The target is a 3-hydroxyacyl-ACP dehydratase FabZ family protein.

Target sequence: MIDLSYAPTELPQVLDLVSVDSASAELTLQIQPALVWFQGHFPQTPILPGVVQLNWVRIVAARLWQEHAHWLSTASQLEAIKFQQVIRPGDTVQLHMQLQPDRRRVQFTYFSDAKVFASGRLVAAL

Starting minibinder: MTAEELAAAVDEEKARFRSNFDLDLEPVADEPEVETDGGDPFLRVAFKLRNDPDDELEVFVPAR

Here is the predicted structure of the unmutated complex.
Amino acid sequence: MIDLSYAPTELPQVLDLVSVDSASAELTLQIQPALVWFQGHFPQTPILPGVVQLNWVRIVAARLWQEHAHWLSTASQLEAIKFQQVIRPGDTVQLHMQLQPDRRRVQFTYFSDAKVFASGRLVAAL
Amino acid sequence: MTAEELAAAVDEEKARFRSNFDLDLEPVADEPEVETDGGDPFLRVAFKLRNDPDDELEVFVPAR
Repeated sequence: MIDLSYAPTELPQVLDLVSVDSASAELTLQIQPALVWFQGHFPQTPILPGVVQLNWVRIVAARLWQEHAHWLSTASQLEAIKFQQVIRPGDTVQLHMQLQPDRRRVQFTYFSDAKVFASGRLVAAL
Repeated sequence: MTAEELAAAVDEEKARFRSNFDLDLEPVADEPEVETDGGDPFLRVAFKLRNDPDDELEVFVPAR
């Protein structure tokens, strides 16, 4: 259903849309080593930048919930952002998102099994 | 990692957040602790968000 292959050096590959409804979604993502975001970040220790993880939430949420895309694609207010464990080239990760349209915000968690990589909330720009 | 390399990495992260989220991050003065992930040592570098002393953002930078 959702396809990010139009920008394979900038966006992850969607392996599965595990679930989706009007306010929540879970995807399985492949973090391919060819992503440009690993270049220089960091030499000998490539990890996915936190800002990229946040941008991907905006992009994916806007694609899944097009009724809300106008505020999702530019959501720039950050709440409770925690980067807990690094995401590395080749990782397969799940992304869970919970939309709260009345608050114009989306809560997200990047995880794999019991391991949490990152979590937080993005809120509509003022 | 040298002090110069650390400063450059921190500046790059600040620029990314400014560019993508229009956020000006100010480093917190505390010495970051080393944290190991998958056998690699990292520093958790903390930044203040929006002049709220209770609202911080931490990013990973390699310690080595």

All structures and effects on binding described here are computed predictions, and none has been measured.

The first mutant is F42H, in the binder's third strand, where Phe42 rests against the target's Thr45, Ile47 and Val86. The model says this replacement greatly weakens the interface, so the starting design stays. With histidine, the binder can no longer be placed confidently on the target. Histidine is aromatic too, but smaller and much more polar, which probably makes it a poor partner for isoleucine and valine.

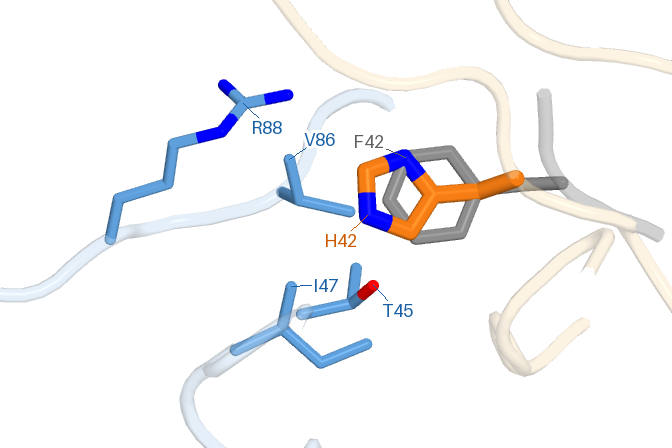
F42H, with the old side chain in gray, the new one in orange, and target Thr45, Ile47, Val86 and Arg88 in blue. The close-ups each come from a single predicted structure, whose polar contacts are dashed; the text follows the consensus of the predictions, so the two can differ.

Next come F21Y and D40H. Binder Phe21, in the helix, sits among target Val51, Leu54, Arg58, Ser76 and Leu78, while Asp40, in strand 3, touches target Thr45 and forms a salt bridge with Arg88. The mutant is predicted to underperform the starting design by a wide margin and is dropped. Tyr21 keeps the packing and adds hydrogen bonds to target Asn55 and Arg58, and His40 bonds to Thr45 but loses the salt bridge. The lost charge pair or the cost of burying a hydroxyl could be responsible.

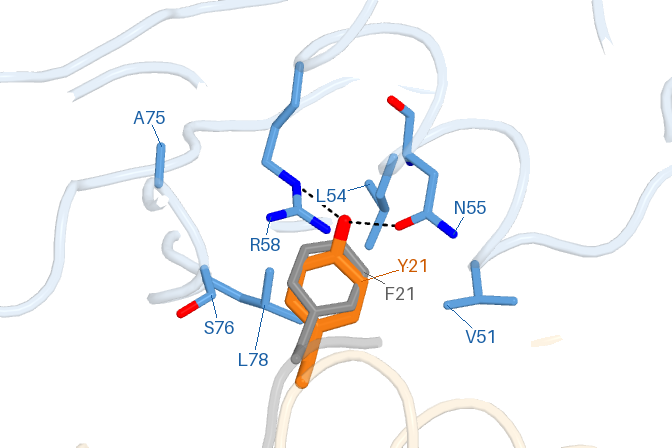
F21Y among target Val51, Leu54, Asn55, Arg58 and Leu78.

F60L changes a strand 4 residue that lies along target Phe83, Gln84, Gln85 and Val86. This binder is a comparable predicted hit to the starting design, and Phe60 stays. Leucine reaches only Gln85 and Val86, which suggests that a smaller hydrophobic side chain covering part of this stretch is enough.

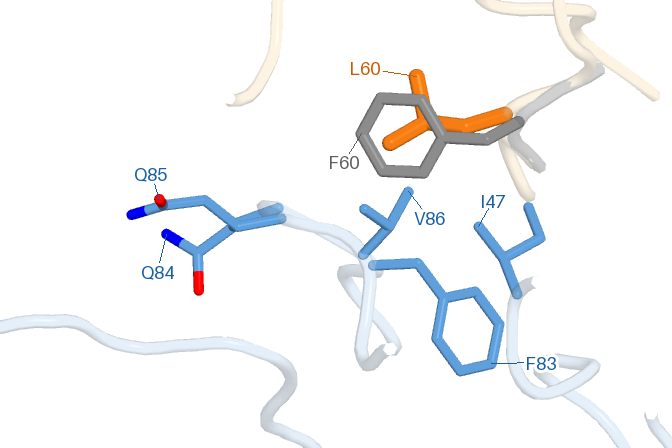
F60L beside target Phe83, Gln84, Gln85 and Val86.

The next mutant combines L23K, D37K, E58T and V59A. The binder's loop residue Leu23 touches target Leu78, and its Glu58 and Val59, in strand 4, graze target Phe83. Its Asp37, in strand 2, hydrogen-bonds to target Val86 and Arg88 and pairs with the arginine's charge. The modelled interface is much weaker, and the set is discarded. No reliable binding arrangement emerges. Putting lysine beside an arginine and charging a hydrophobic contact are both plausible causes.

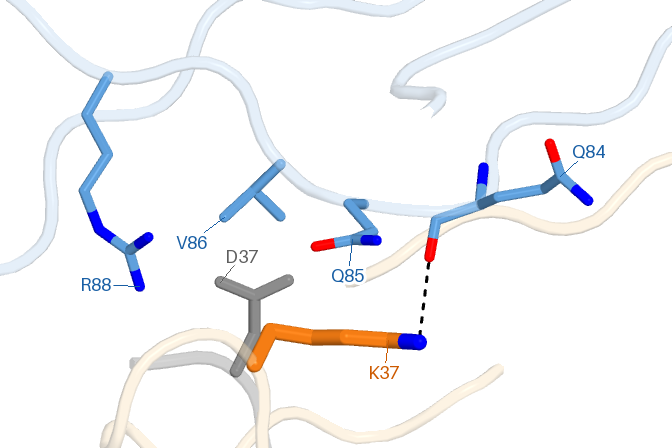
D37K near target Gln85, Val86 and Arg88.

E12K and F21Q both fall in the helix, where Glu12 has no consistent target contact and Phe21 occupies the patch around target Val51, Leu54 and Leu78. The binder is expected to fall far short of the starting design, so neither is kept. The model cannot position it with confidence. Swapping a well-packed ring for a polar amide is the likelier problem, although the charge reversal may contribute.

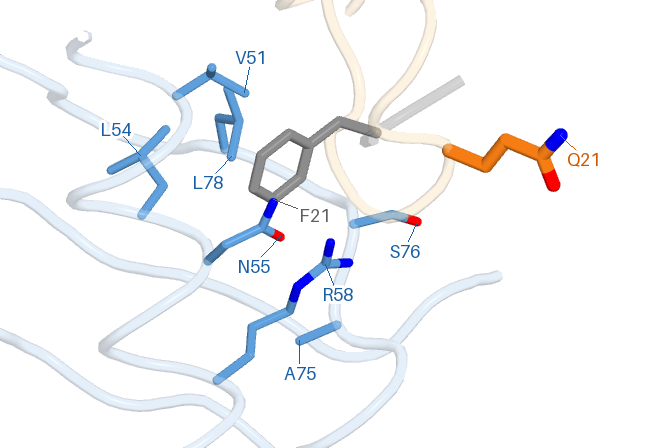
F21Q laid onto the earlier design's pose, with target Val51, Leu54, Arg58 and Leu78.

V61I adds a carbon to a strand 4 residue that only brushes the target's Phe42. The result is a stronger predicted hit and becomes the best design so far. Ile61 now packs against that ring, although binder Leu57 loses its packing with target Ile81 and Phe83. Isoleucine probably closes a small gap while keeping the beta-branched shape that suits a strand.

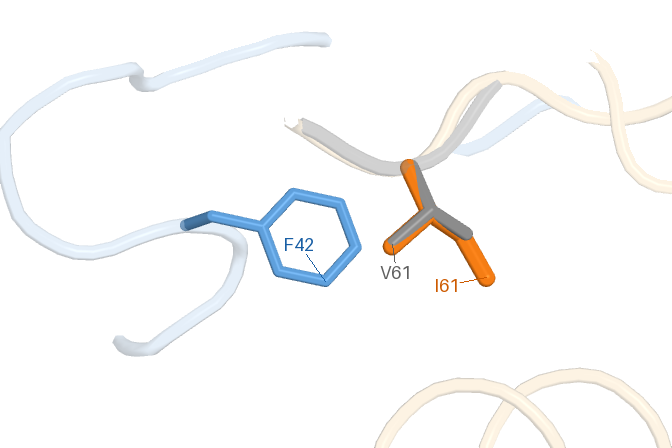
V61I next to target Phe42.

On that background come E13P and D37E. The binder's helical Glu13 hydrogen-bonds to target His41, and its Asp37 contacts target Val86 and Arg88. The model says the pair weakens the interface severely, and it is rejected. Pro13 loses the His41 bond, and binder Ala9 loses contact with target Phe42. Glu37 adds packing with Gln85 but lacks the Arg88 salt bridge. Proline may well distort the helix, though its effect is not isolated.

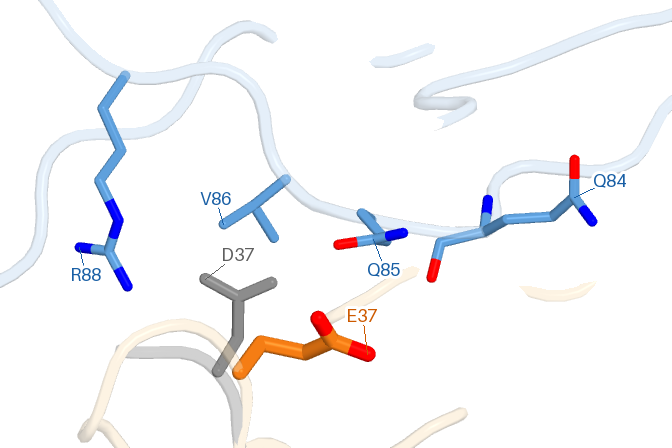
D37E beside target Gln85, Val86 and Arg88.

Another pair is N20M and D37F. In the helix, Asn20 touches target Val51 and hydrogen-bonds to Asn55, with a backbone bond to Arg58, while Asp37 still has its salt bridge to target Arg88. The mutant is predicted to outperform the best design so far, and both replacements carry forward. Met20 gives up the Asn55 hydrogen bond but extends its packing to target Trp37 and Val52. Binder Phe37 lies on Gln85 and Val86 and keeps the backbone bond to Arg88. Broader packing seems to outweigh the lost polar interactions, but either replacement could supply the gain.

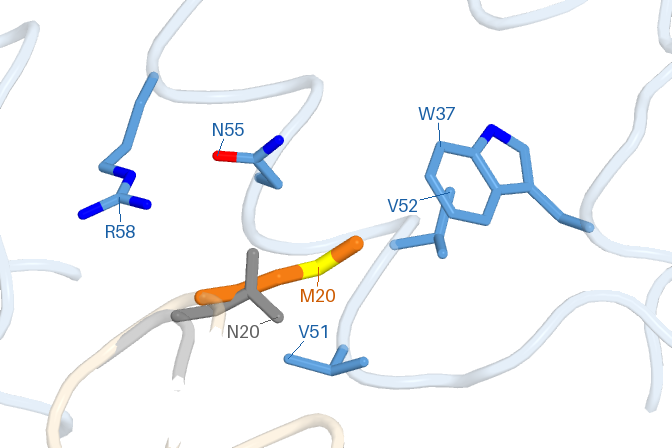
N20M among target Trp37, Val51, Val52, Asn55 and Arg58.

E12Q and E56Y alter two peripheral residues: Glu12 in the helix skims target Gly40, and Glu56 in strand 4 skims target Ile81. This is a comparable predicted hit to the best design so far and is not adopted. Gln12 gains a hydrogen bond to the Gly40 backbone, while Tyr56 remains only just in contact. A bond at the rim may add little because water can satisfy the same groups.

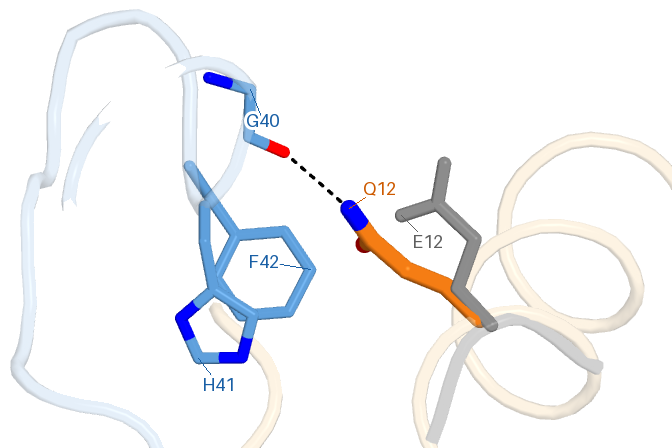
E12Q near target Gly40, His41 and Phe42.

Next are F17Y, M20K, F42L and R44Q. In the binder's helix, Phe17 touches target Val51, and Met20 spans Trp37, Val51, Val52 and Asn55. In its third strand, Phe42 covers target Thr45, Ile47 and Val86, and Arg44 grazes Phe83. The computed interface is far weaker, so none is kept. Tyr17 gains a bond to the Val51 backbone and contact with Leu78, but Lys20 packs only against Val51, Leu42 only against Val86, and Gln44 has no lasting contact. Thinning two hydrophobic patches at once is a likely explanation.

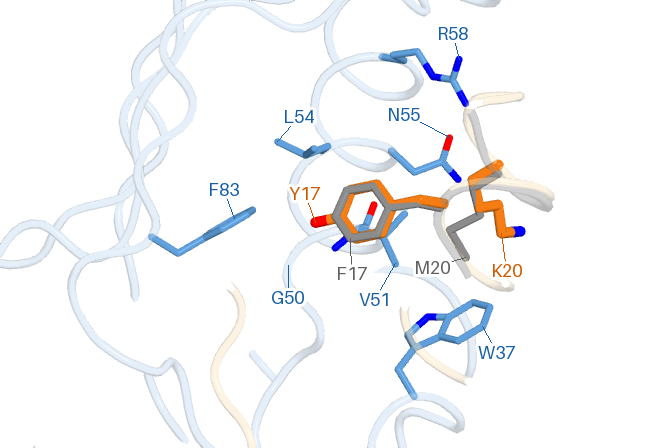
M20K and F17Y with target Trp37, Val51, Leu54, Asn55 and Arg58.

E58S shortens a strand 4 side chain that hardly reaches target Phe83. The binder is predicted to perform like the best design so far, which stays unchanged. Ser58 is just as marginal a contact, and binder Met20 loses its packing with target Val52. The glutamate apparently contributes little.

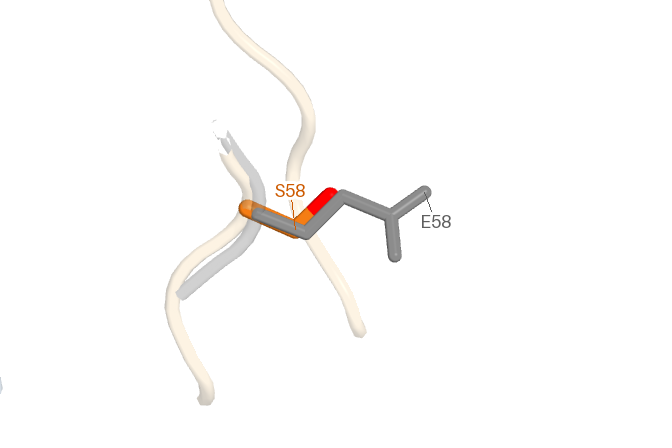
E58S, with no target residue close enough to be drawn.

F21V removes the helix ring that contacts target Val51, Leu54, Asn55, Arg58, Ser76 and Leu78. This gives a weaker predicted hit, and Phe21 is retained. Valine reaches only Val51. Since this replacement comes alone, it is good evidence that the site needs size and reach as well as hydrophobicity.

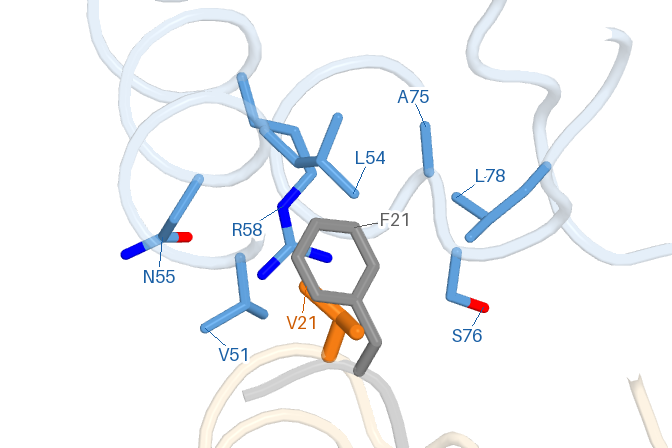
F21V among target Val51, Leu54, Asn55, Arg58, Ser76 and Leu78.

The following mutant carries F17Y, L49H, F60H and R64K. Binder Phe17 touches target Val51, Leu49 in strand 3 touches Leu78, Phe60 covers Phe83 through Val86, and the terminal Arg64 brushes Pro43 and Thr45. The model says the combination weakens the interface, and it is set aside. Tyr17 and His49 keep their partners, but His60 holds only Phe83, and Lys64 makes no consistent contact. The tolerated leucine at position 60 kept Gln85 and Val86, so losing those is a reasonable suspect among the four changes.

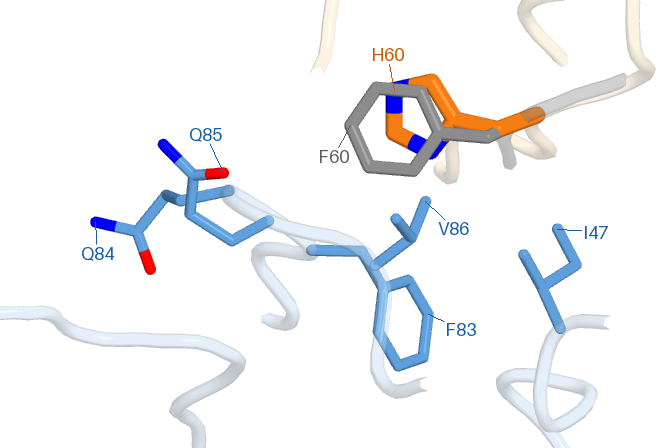
F60H beside target Phe83, Gln84, Gln85 and Val86.

F37N, R44M, D55F and L57Y all sit in the binder's sheet. Phe37 lies on target Gln85 and Val86, while the others make glancing contacts: Arg44 with target Phe83, Asp55 with Leu78 through Ala80, and Leu57 with Ile81. The mutant is predicted to trail the best design so far badly and is dropped. Yet Asn37 bonds to the target backbone at Gln84 and Val86, Phe55 packs against Leu78, and Tyr57 meets Ile81 and Phe83 and bonds to the Val51 backbone. Binder Asp40 does lose target Thr45, but the contacts do not explain so large a decline.

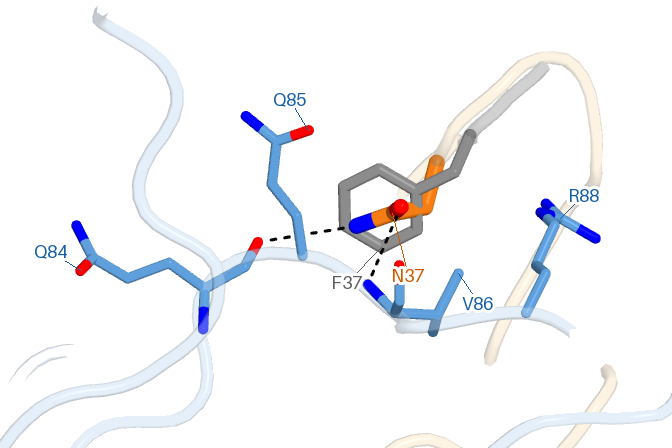
F37N near target Gln84, Gln85, Val86 and Arg88.

Then come R16G, D55E, E56V and E58S. The binder's helical Arg16 leans on target Pro49 and Val51. In strand 4, Asp55 skims target Leu78 through Ala80, Glu56 skims Ile81 and Glu58 skims Phe83. This binder is a stronger predicted hit, and all four replacements enter the best design so far. Glu55 packs against target Glu79 and hydrogen-bonds to the Ala80 backbone, while Gly16, Val56 and Ser58 scarcely touch the target. Binder Phe17 now also reaches target Leu54 and Leu78. The longer glutamate may supply useful reach, and removing the arginine may let the helix settle differently. Neither idea is tested separately, and E58S alone made no clear difference.

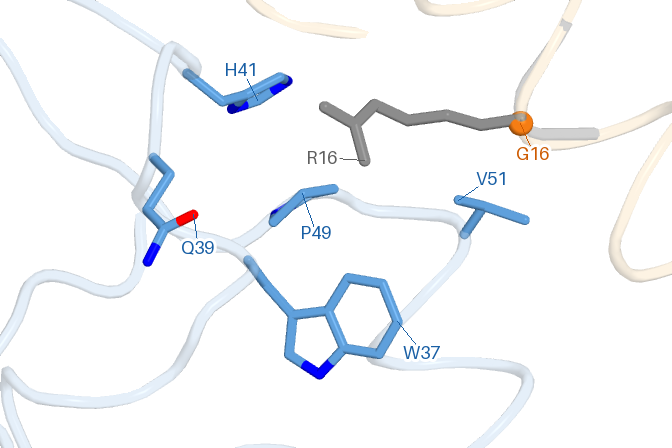
R16G with target Trp37, His41, Pro49 and Val51.

D52R reverses the charge of a binder loop residue that lightly touches target Leu78. In the model, the interface remains about as strong, so Asp52 stays. Arg52 forms a salt bridge with target Glu79, but the cost of shedding water and fixing a flexible side chain may cancel the benefit.

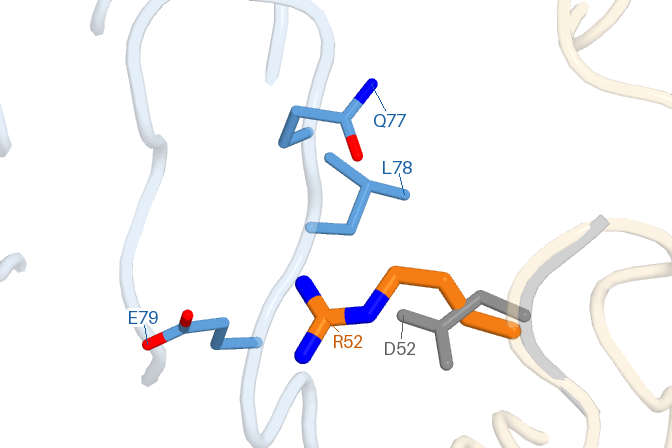
D52R beside target Gln77, Leu78 and Glu79.

G38D adds a side chain in another binder loop, where glycine just reaches target Arg88. The mutant is expected to perform like the best design so far and is not carried forward. Asp38 makes a salt bridge with Arg88. That arginine already pairs with binder Asp40, so another acid may have little to add.

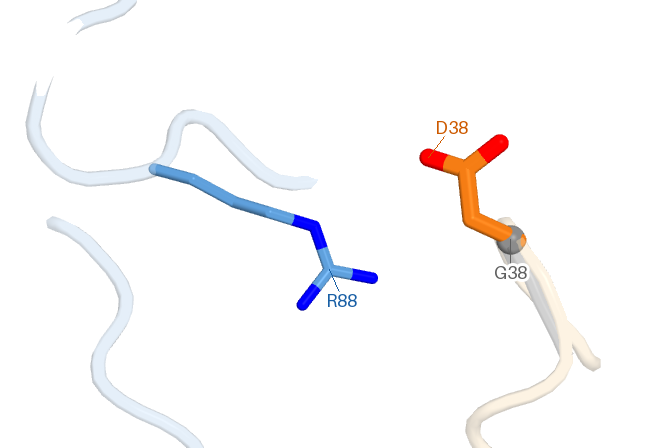
G38D next to target Arg88.

F17Y and L25F are tried together. Binder Phe17 now sits against target Val51, Leu54 and Leu78, while Leu25, in strand 1, has no regular target contact. The result is a weaker predicted hit, and neither is kept. Tyr17 hydrogen-bonds to the Val51 backbone but loses Leu54 and Leu78, and Phe25 stays out of the interface. The hydroxyl may draw the ring away from its hydrophobic partners, though Phe25 could also disturb the binder's own packing.

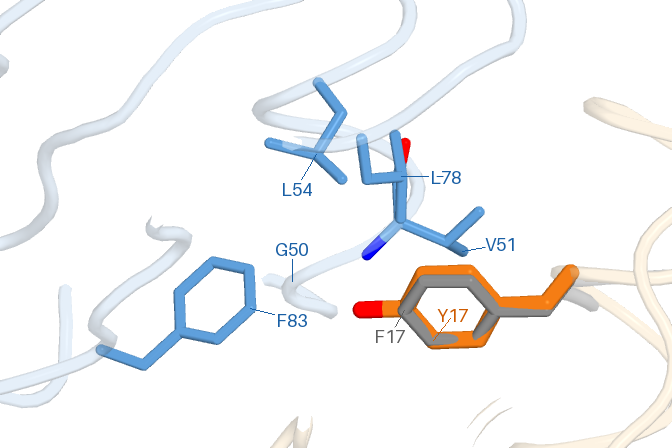
F17Y among target Gly50, Val51, Leu54, Leu78 and Phe83.

The best design overall carries R16G, N20M, D37F, D55E, E56V, E58S and V61I. Its interface is confidently modelled, and it is predicted to be far better than the starting design.

Final sequence: MTAEELAAAVDEEKAGFRSMFDLDLEPVADEPEVETFGGDPFLRVAFKLRNDPDEVLSVFIPAR

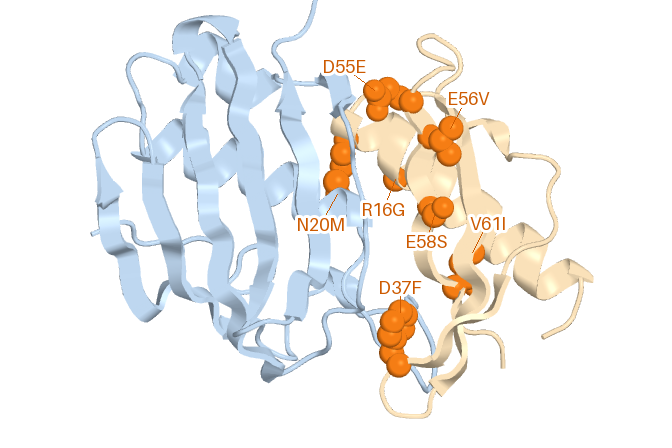
The final complex, with the target in pale blue, the binder in pale orange and the side chains that differ from the start as orange spheres.

Against this target, the predictions favor well-fitted hydrophobic side chains on two surfaces. The binder's helix covers the patch around target Val51, Leu54 and Leu78 with Phe17 and Phe21, helped by the loop's Leu23, while Met20 extends to target Trp37 and Val52. Position 21 appears to need a large nonpolar side chain, since valine falls short. Every mutant with tyrosine at 17 or 21, glutamine at 21 or lysine at 20 fares worse, although each also carries other replacements.

The binder's sheet covers target Thr45, Ile47 and Phe83 through Val86, using Phe37, Phe42 and Phe60. Here the predictions strongly favor phenylalanine over histidine at binder position 42 and accept leucine at 60. They also prefer isoleucine to valine at 61, against the target's Phe42.

Around these patches, the favored design keeps polar links from binder Glu13 to target His41, Asp40 to Arg88 and Glu55 to the Ala80 backbone. Extra salt bridges or hydrogen bonds at the rim bring no clear predicted gain. The things to avoid are polar replacements that sacrifice central packing and, more tentatively, proline in the helix or a positive charge facing target Arg88.